Mutating a helical minibinder against a CSD domain-containing protein

The target was a CSD (cold shock domain) protein, possibly just one domain of it: MESQGVVRFWNDEHGWGVIDSPLTSGGCWAHFSVVEVAGYRSLTPGEEVELEWEAVEQDGYGFSAVSVRTAESENHS

The starting design was a 68-residue minibinder: QRFSRRRRREIRLARRAIREIHREIRRLFKELRRAKGNKKKRKELWKEIRRLHNEQRDEREYLRELLQ

This is the structural model for those sequences.
Amino acid sequence: MESQGVVRFWNDEHGWGVIDSPLTSGGCWAHFSVVEVAGYRSLTPGEEVELEWEAVEQDGYGFSAVSVRTAESENHS
Amino acid sequence: QRFSRRRRREIRLARRAIREIHREIRRLFKELRRAKGNKKKRKELWKEIRRLHNEQRDEREYLRELLQ
Repeated sequence: MESQGVVRFWNDEHGWGVIDSPLTSGGCWAHFSVVEVAGYRSLTPGEEVELEWEAVEQDGYGFSAVSVRTAESENHS
Repeated sequence: QRFSRRRRREIRLARRAIREIHREIRRLFKELRRAKGNKKKRKELWKEIRRLHNEQRDEREYLRELLQ
């Protein structure tokens, strides 16, 4: 499943964060290894992302990310 | 703070375990993306990712205690 989301917070030390989107009420857990951008492995609160997710609970969040892409990684040339 | 040789060894081992678990989780996410359409395999992969993430969290907590 895919949706647009916004980064709620990102914990660089622990390598994960939470993304909010209309289709993932309660929050979407995201491990840094699913972030598909060259040169960036941490995300910034408020940053818009494209989110691929599944309804799999992690750390009390009802959804988990399979892929996270920033608008910047898509808009290069 | 001073740490004994035994405690320093435990710190190194905990850090190594955290790195190894991190690499395994990354590998499992790659497998997950390659298993599109295979609901049974994806379910097993998510279970393993959850288990490893929980173990890594426990190791980080133990490491924090060792560093006190």

The site centred on strands carrying the target's Trp16, Trp29, His31, Glu54 and Val66. Beside them lay a short helix (Phe32, Ser33, Val34) and loops containing His14 and Val56 to Asp59. The binder laid two helices across this aromatic, partly acidic surface. All structures and binding outcomes here came from calculation, and none was measured. Each mutant was made from the best design so far and compared with it.

The first mutant was Arg60Tyr, in the binder's second helix, where the arginine rested against the target's His14. Computed binding went down. The mutant could not be placed on the target with confidence, so there were no new contacts to explain the drop.

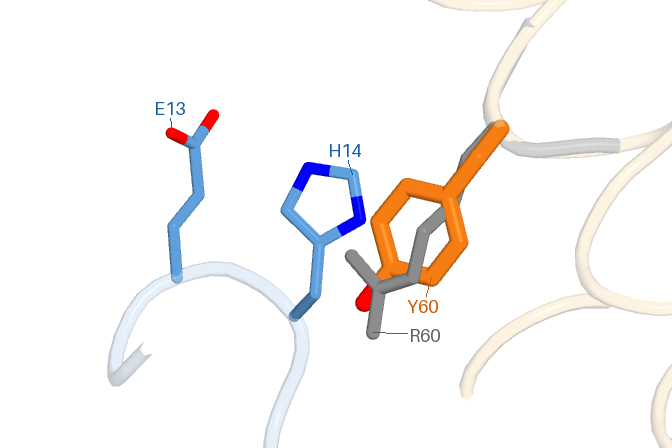
Arg60Tyr laid onto the earlier pose, with the old side chain in gray, the new one in orange and the target's Glu13 and His14 in blue. In every panel, a dashed line is a polar contact in that particular model; the discussion ignores those that don't recur across predictions.

His22Leu changed a first-helix residue that lay against the target's Phe32. The modelled interface deteriorated, and no dependable binding mode emerged. Leucine is usually a reasonable neighbour for phenylalanine, so the histidine's shape or polar nitrogens may have mattered.

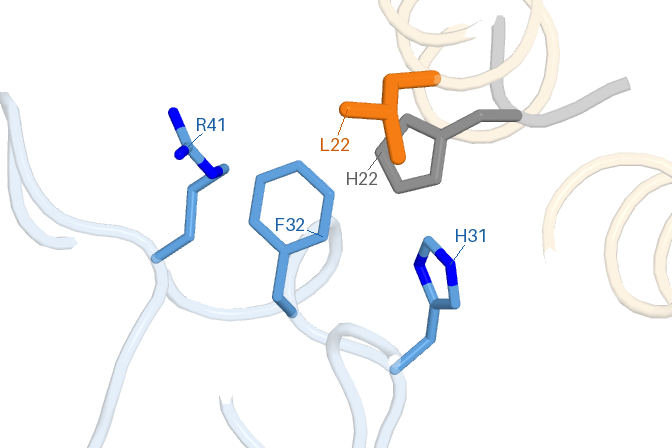
His22Leu, with the target's His31, Phe32 and Arg41.

His53Tyr altered the second helix where histidine touched the target's Trp16, Trp29 and Gln58 and hydrogen-bonded to Asp59. The calculation disfavored it. Tyrosine hydrogen-bonded to Trp16 and Asp59 and contacted both tryptophans and His31, while the binder's Arg60 lost touch with the target's His14. The local contacts looked reasonable, but the longer ring may have shifted the helix.

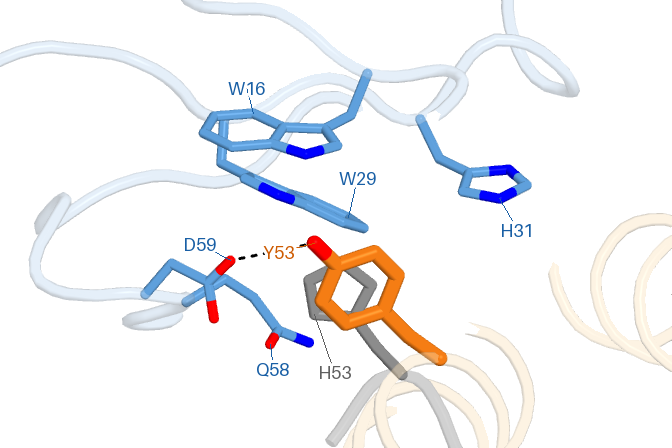
His53Tyr among the target's Trp16, Trp29, His31, Gln58 and Asp59.

Phe29Tyr/Arg64Lys changed both helices. In the first, Phe29 sat against the target's Trp29, His31 and Val34, while Arg64 in the second had no consistent partner. Computed binding fell sharply, leaving the binder's placement uncertain. A hydroxyl is costly to bury without a hydrogen-bond partner, which made the tyrosine a suspect, though this mutant could not separate the two mutations.

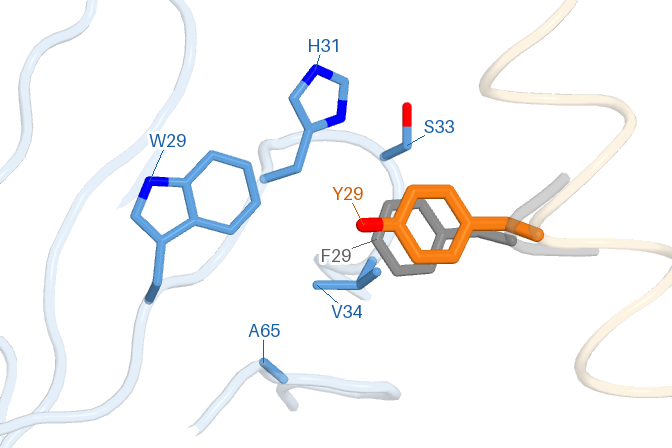
Phe29Tyr near the target's Trp29, His31 and Val34.

Arg26Val/His53Arg replaced a first-helix arginine that touched the target's Phe32 and Ser33 and lay near its like-charged Arg41, along with the histidine on the target's tryptophans. The modelled interaction got weaker, and the complex was not reliably predicted. Any relief of repulsion at position 26 may have been outweighed by valine's poor fit to a helix or by the new charge at 53.

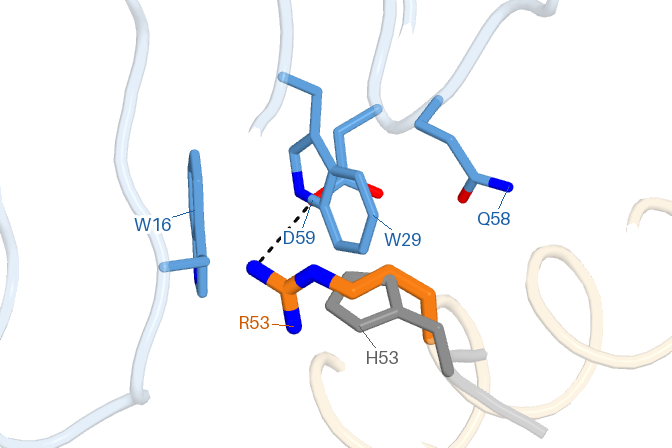
His53Arg, with the target's Trp16, Trp29, Gln58 and Asp59.

Arg50Tyr replaced a second-helix residue that only grazed the target's Glu57 and Gln58. It was strongly disfavored by the calculation, which found no convincing placement. Such light contacts did not explain so large a loss, although a flexible, positive side chain plausibly suited this acidic loop better than a rigid ring.

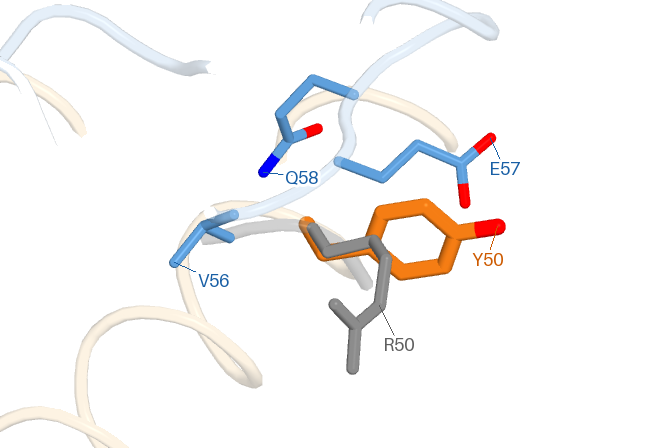
Arg50Tyr beside the target's Val56, Glu57 and Gln58.

Arg42Gly removed the second-helix side chain that formed a salt bridge with the target's Glu54. Computed binding dropped, and the bound arrangement became unclear. Glycine cannot pair with a carboxylate and also tends to loosen helices, so either effect could have contributed.

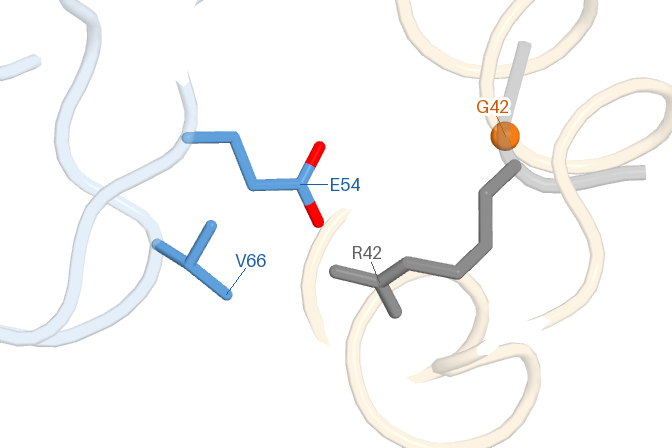
Arg42Gly, with the target's Glu54 and Val66.

Arg33Met changed a first-helix arginine that formed a salt bridge with the target's Glu36 and hydrogen-bonded to the backbone of Val66. The modelled interface deteriorated badly, with no trustworthy structure to inspect. Methionine keeps much of arginine's reach but has neither its charge nor its hydrogen-bond donors, suggesting that the polar tip was what counted.

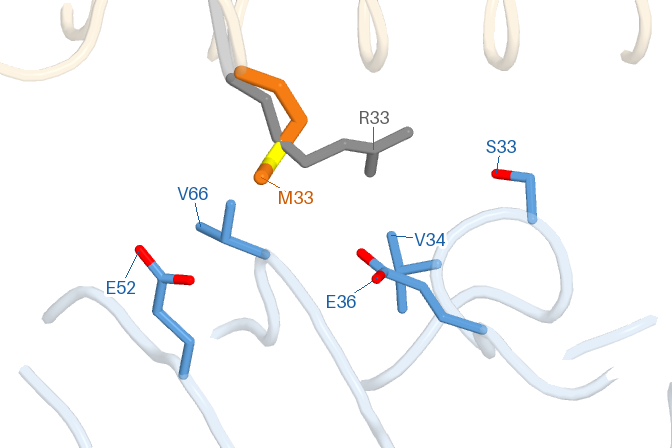
Arg33Met laid onto the earlier pose, near the target's Glu36, Glu52 and Val66.

Phe29Asn/Arg33Phe replaced both the ring lying on the target's Trp29, His31 and Val34 and the arginine bonded to its Glu36 and Val66. The modelled interaction became far weaker, and the binder had no well-defined position. The pair put a polar group in a hydrophobic spot and a hydrophobic group in a polar one, and either mismatch might have been enough.

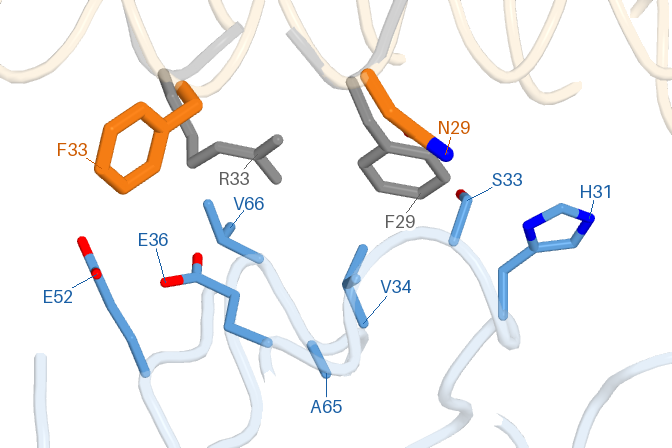
Phe29Asn/Arg33Phe laid onto the earlier pose, near the target's His31, Val34, Glu36 and Val66.

Arg50Glu/Arg64Asn exchanged two second-helix arginines, the first brushing the target's Glu57 and Gln58 and the second lacking a regular contact. Computed binding went down, and the predicted complex was too uncertain to read. Repulsion between the binder's Glu50 and the acidic loop was a plausible cause, but it was not tested separately.

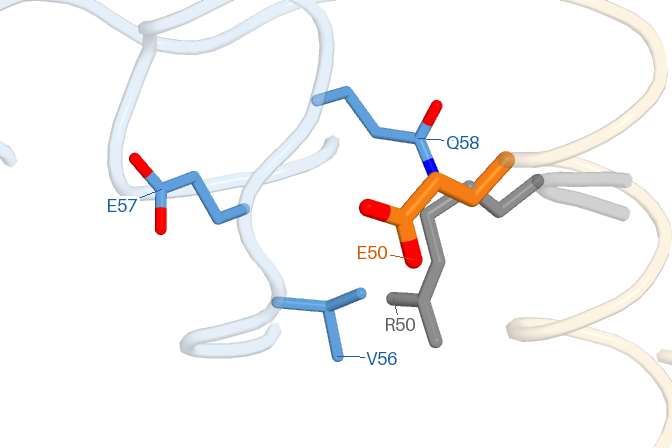
Arg50Glu beside the target's Val56, Glu57 and Gln58.

Gln56Ala/Arg60Tyr, still made from the starting design, changed residues a turn apart in the second helix. Gln56 had no lasting target contact, and Arg60 lay against the target's His14. The modelled interface improved, and this became the best design so far. Tyr60 packed against the target's Glu13 and His14 and hydrogen-bonded to the Glu13 backbone, while the binder's His22 gained a hydrogen bond to the target's His31. Ala56 had no steady partner either, yet Arg60Tyr had been disfavored without it. Alanine may have stabilized the helix or made room for the ring, though it was never tried alone.

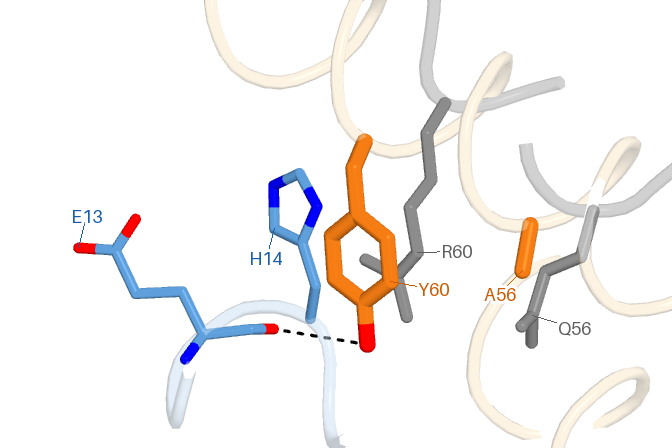
Gln56Ala/Arg60Tyr, with the target's Glu13 and His14.

On that background, His53Met replaced the histidine that touched the target's Trp16, Trp29, Gln58 and Asp59 and hydrogen-bonded to the last of these. Computed binding went up, and the mutation was carried forward. Methionine contacted only the tryptophans. Elsewhere, the binder's Trp46 and Ile49 lost contact with the target's Val66 and Trp29, respectively, and its Arg26 was no longer close to the target's Arg41. A flexible, nonpolar chain probably fitted the indole rings well enough to outweigh the lost hydrogen bond, whereas the bulkier tyrosine had kept that bond and fared worse.

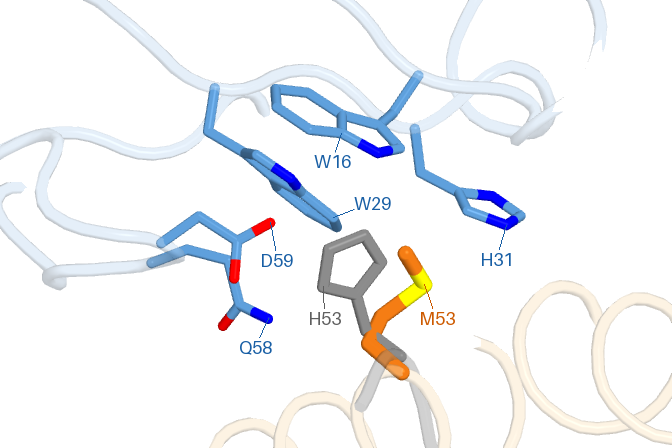
His53Met among the target's Trp16, Trp29, His31, Gln58 and Asp59.

Arg23Gln removed a charge from a first-helix position that made no sustained contact with the target. Computed binding was essentially unchanged, and the mutation was not kept. The glutamine found no partner either, as expected for a position outside the interface, although the binder's Trp46 picked up packing against the target's Glu54.

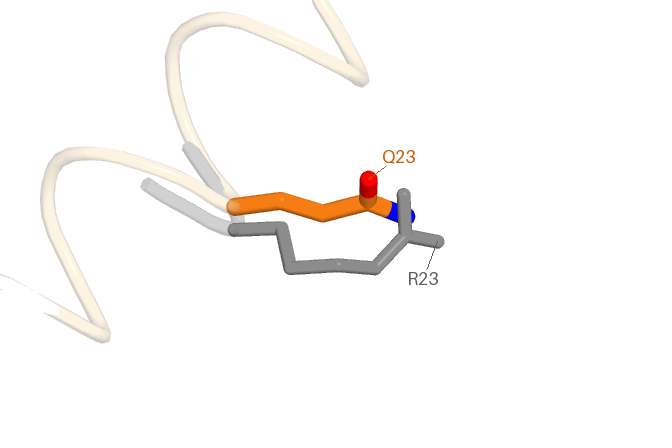
Arg23Gln, with no target residue close enough to be drawn.

Arg50Lys changed an arginine that by now hydrogen-bonded to the backbone of the target's Glu57 and leaned on Gln58. The modelled interaction weakened. Lysine kept the Gln58 contact but lost the hydrogen bond. Positive charge alone was apparently not enough, and arginine's longer reach and broad guanidinium group probably served the backbone better.

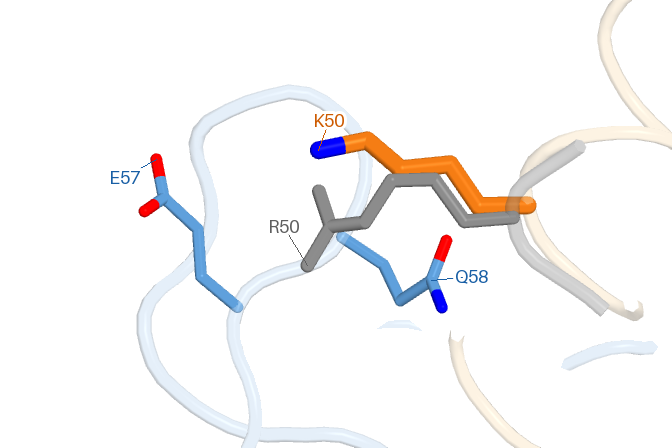
Arg50Lys, with the target's Glu57 and Gln58.

Phe29Asp put a carboxylate where the binder's ring met the target's Trp29, His31 and Val34. The calculation disfavored it heavily and gave no credible docked structure. Aspartate likely both left a gap and paid a steep price for burying its charge.

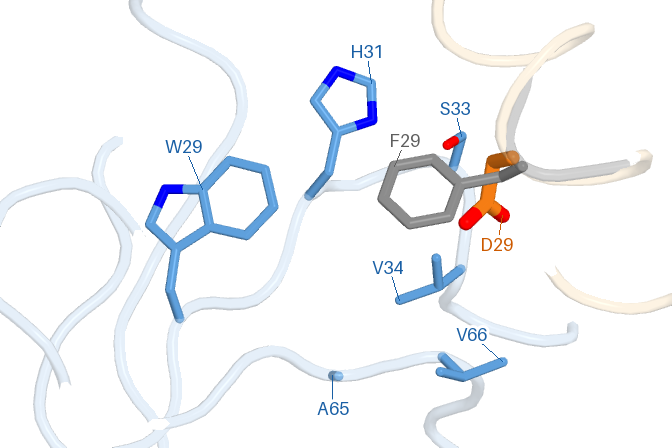
Phe29Asp laid onto the earlier pose, near the target's Trp29, His31 and Val34.

His22Phe replaced the histidine that hydrogen-bonded to the target's His31 and touched its Phe32. Computed binding dropped steeply, and the binder could no longer be positioned reliably. Together with the earlier leucine, this suggested that the spot preferred a compact ring capable of hydrogen bonding to a purely hydrophobic group.

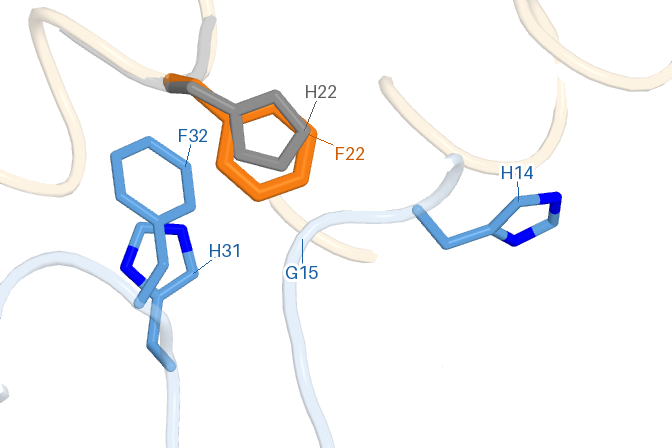
His22Phe laid onto the earlier pose, with the target's His14, Gly15, His31 and Phe32.

Phe29Tyr was then tried by itself, again changing the ring against the target's Trp29, His31 and Val34. The modelled interface deteriorated. Tyrosine held on to His31 and Val34 but lost Trp29, and new packing of the binder's Trp46 against the target's Glu54 and Val66 did not compensate. Accommodating the hydroxyl may have pushed the ring off the target's tryptophan.

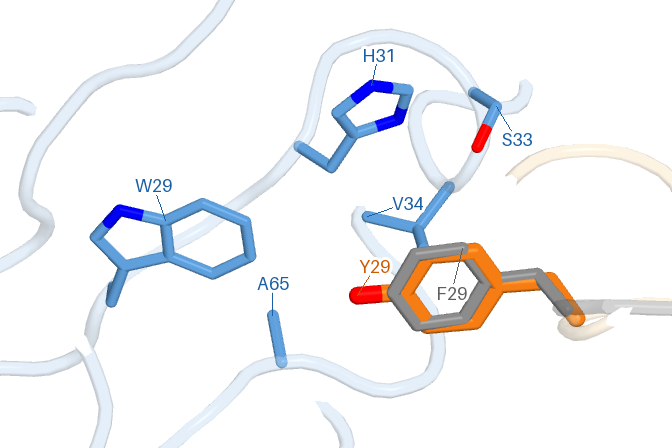
Phe29Tyr, with the target's Trp29, His31, Ser33, Val34 and Ala65.

Met53Glu/Arg64Lys changed the methionine on the target's Trp16 and Trp29 and an arginine that just skimmed its His14. The pair was disfavored by the calculation. The binder adopted a different pose, with Glu53 packing against and forming a salt bridge to the target's Arg41, and Lys64 pairing with the target's Glu54. These bridges therefore belonged to another arrangement and did not add to the old one. Glutamate probably suited the tryptophans poorly, although the lysine may have shared in the effect.

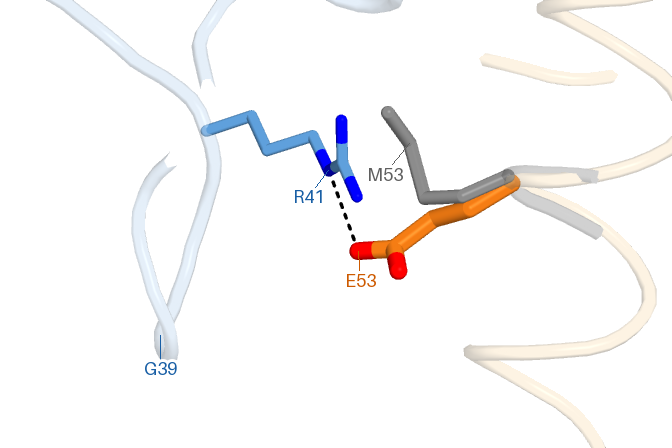
Met53Glu near the target's Gly39 and Arg41, with the old binder laid onto the new pose.

Arg26Ala shortened a first-helix side chain that at this stage rested on the target's Ser33. The modelled interaction got stronger, and the mutation was kept. Alanine made only glancing contact with the target's His31 and Ser33, while the binder's Arg33 and Trp46 gained packing against the target's Val66 and Glu54, respectively. A small, helix-friendly residue may have let the binder settle more closely. Charge relief was a less certain explanation, since the close approach to the target's Arg41 had already disappeared.

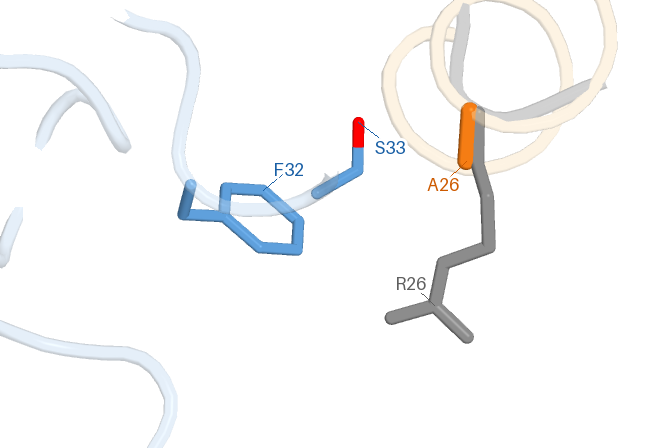
Arg26Ala, with the target's Phe32 and Ser33.

The best design overall was Arg26Ala/His53Met/Gln56Ala/Arg60Tyr, with a confidently predicted interface and computed binding far above that of the start: QRFSRRRRREIRLARRAIREIHREIARLFKELRRAKGNKKKRKELWKEIRRLMNEARDEYEYLRELLQ

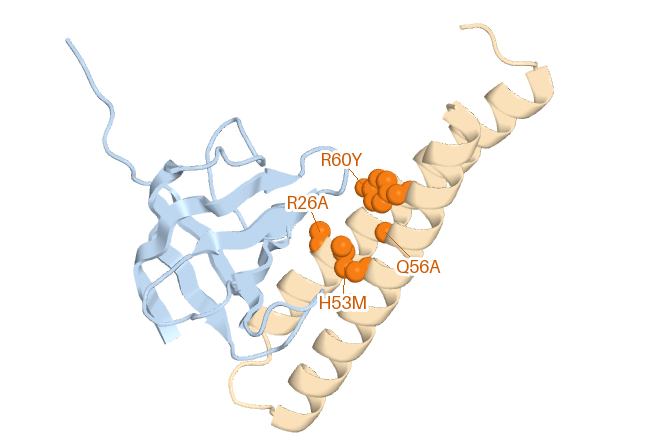
The whole final complex, with the target in pale blue, the binder in pale orange and the side chains that differ from the start as orange spheres.

Against this target, the predictions favored a well-fitted nonpolar centre. That meant phenylalanine at binder position 29, against the target's Trp29, His31 and Val34, and methionine at 53, against its Trp16 and Trp29. The binder's Ile25, Leu32 and Trp46 added packing around the target's His31, Val66 and Val56, respectively, though they were never varied.

Around that centre, they favored specific polar side chains: histidine at 22 for the target's His31, arginines at 33 and 50 for the backbone of its Val66 and Glu57, and arginine at 42 for its Glu54. The binder's Arg57 also paired with the target's Asp59 but went untested. Alanine was preferred to arginine at 26, and tyrosine at 60 was favored only alongside alanine at 56.

The calculations argued against tyrosine or charged residues at 29 and 53, although the charged residues at 53 were tried only in pairs. They also argued against purely hydrophobic replacements at 22 or 33, glycine at 42, and giving up the arginine at 50, even for lysine.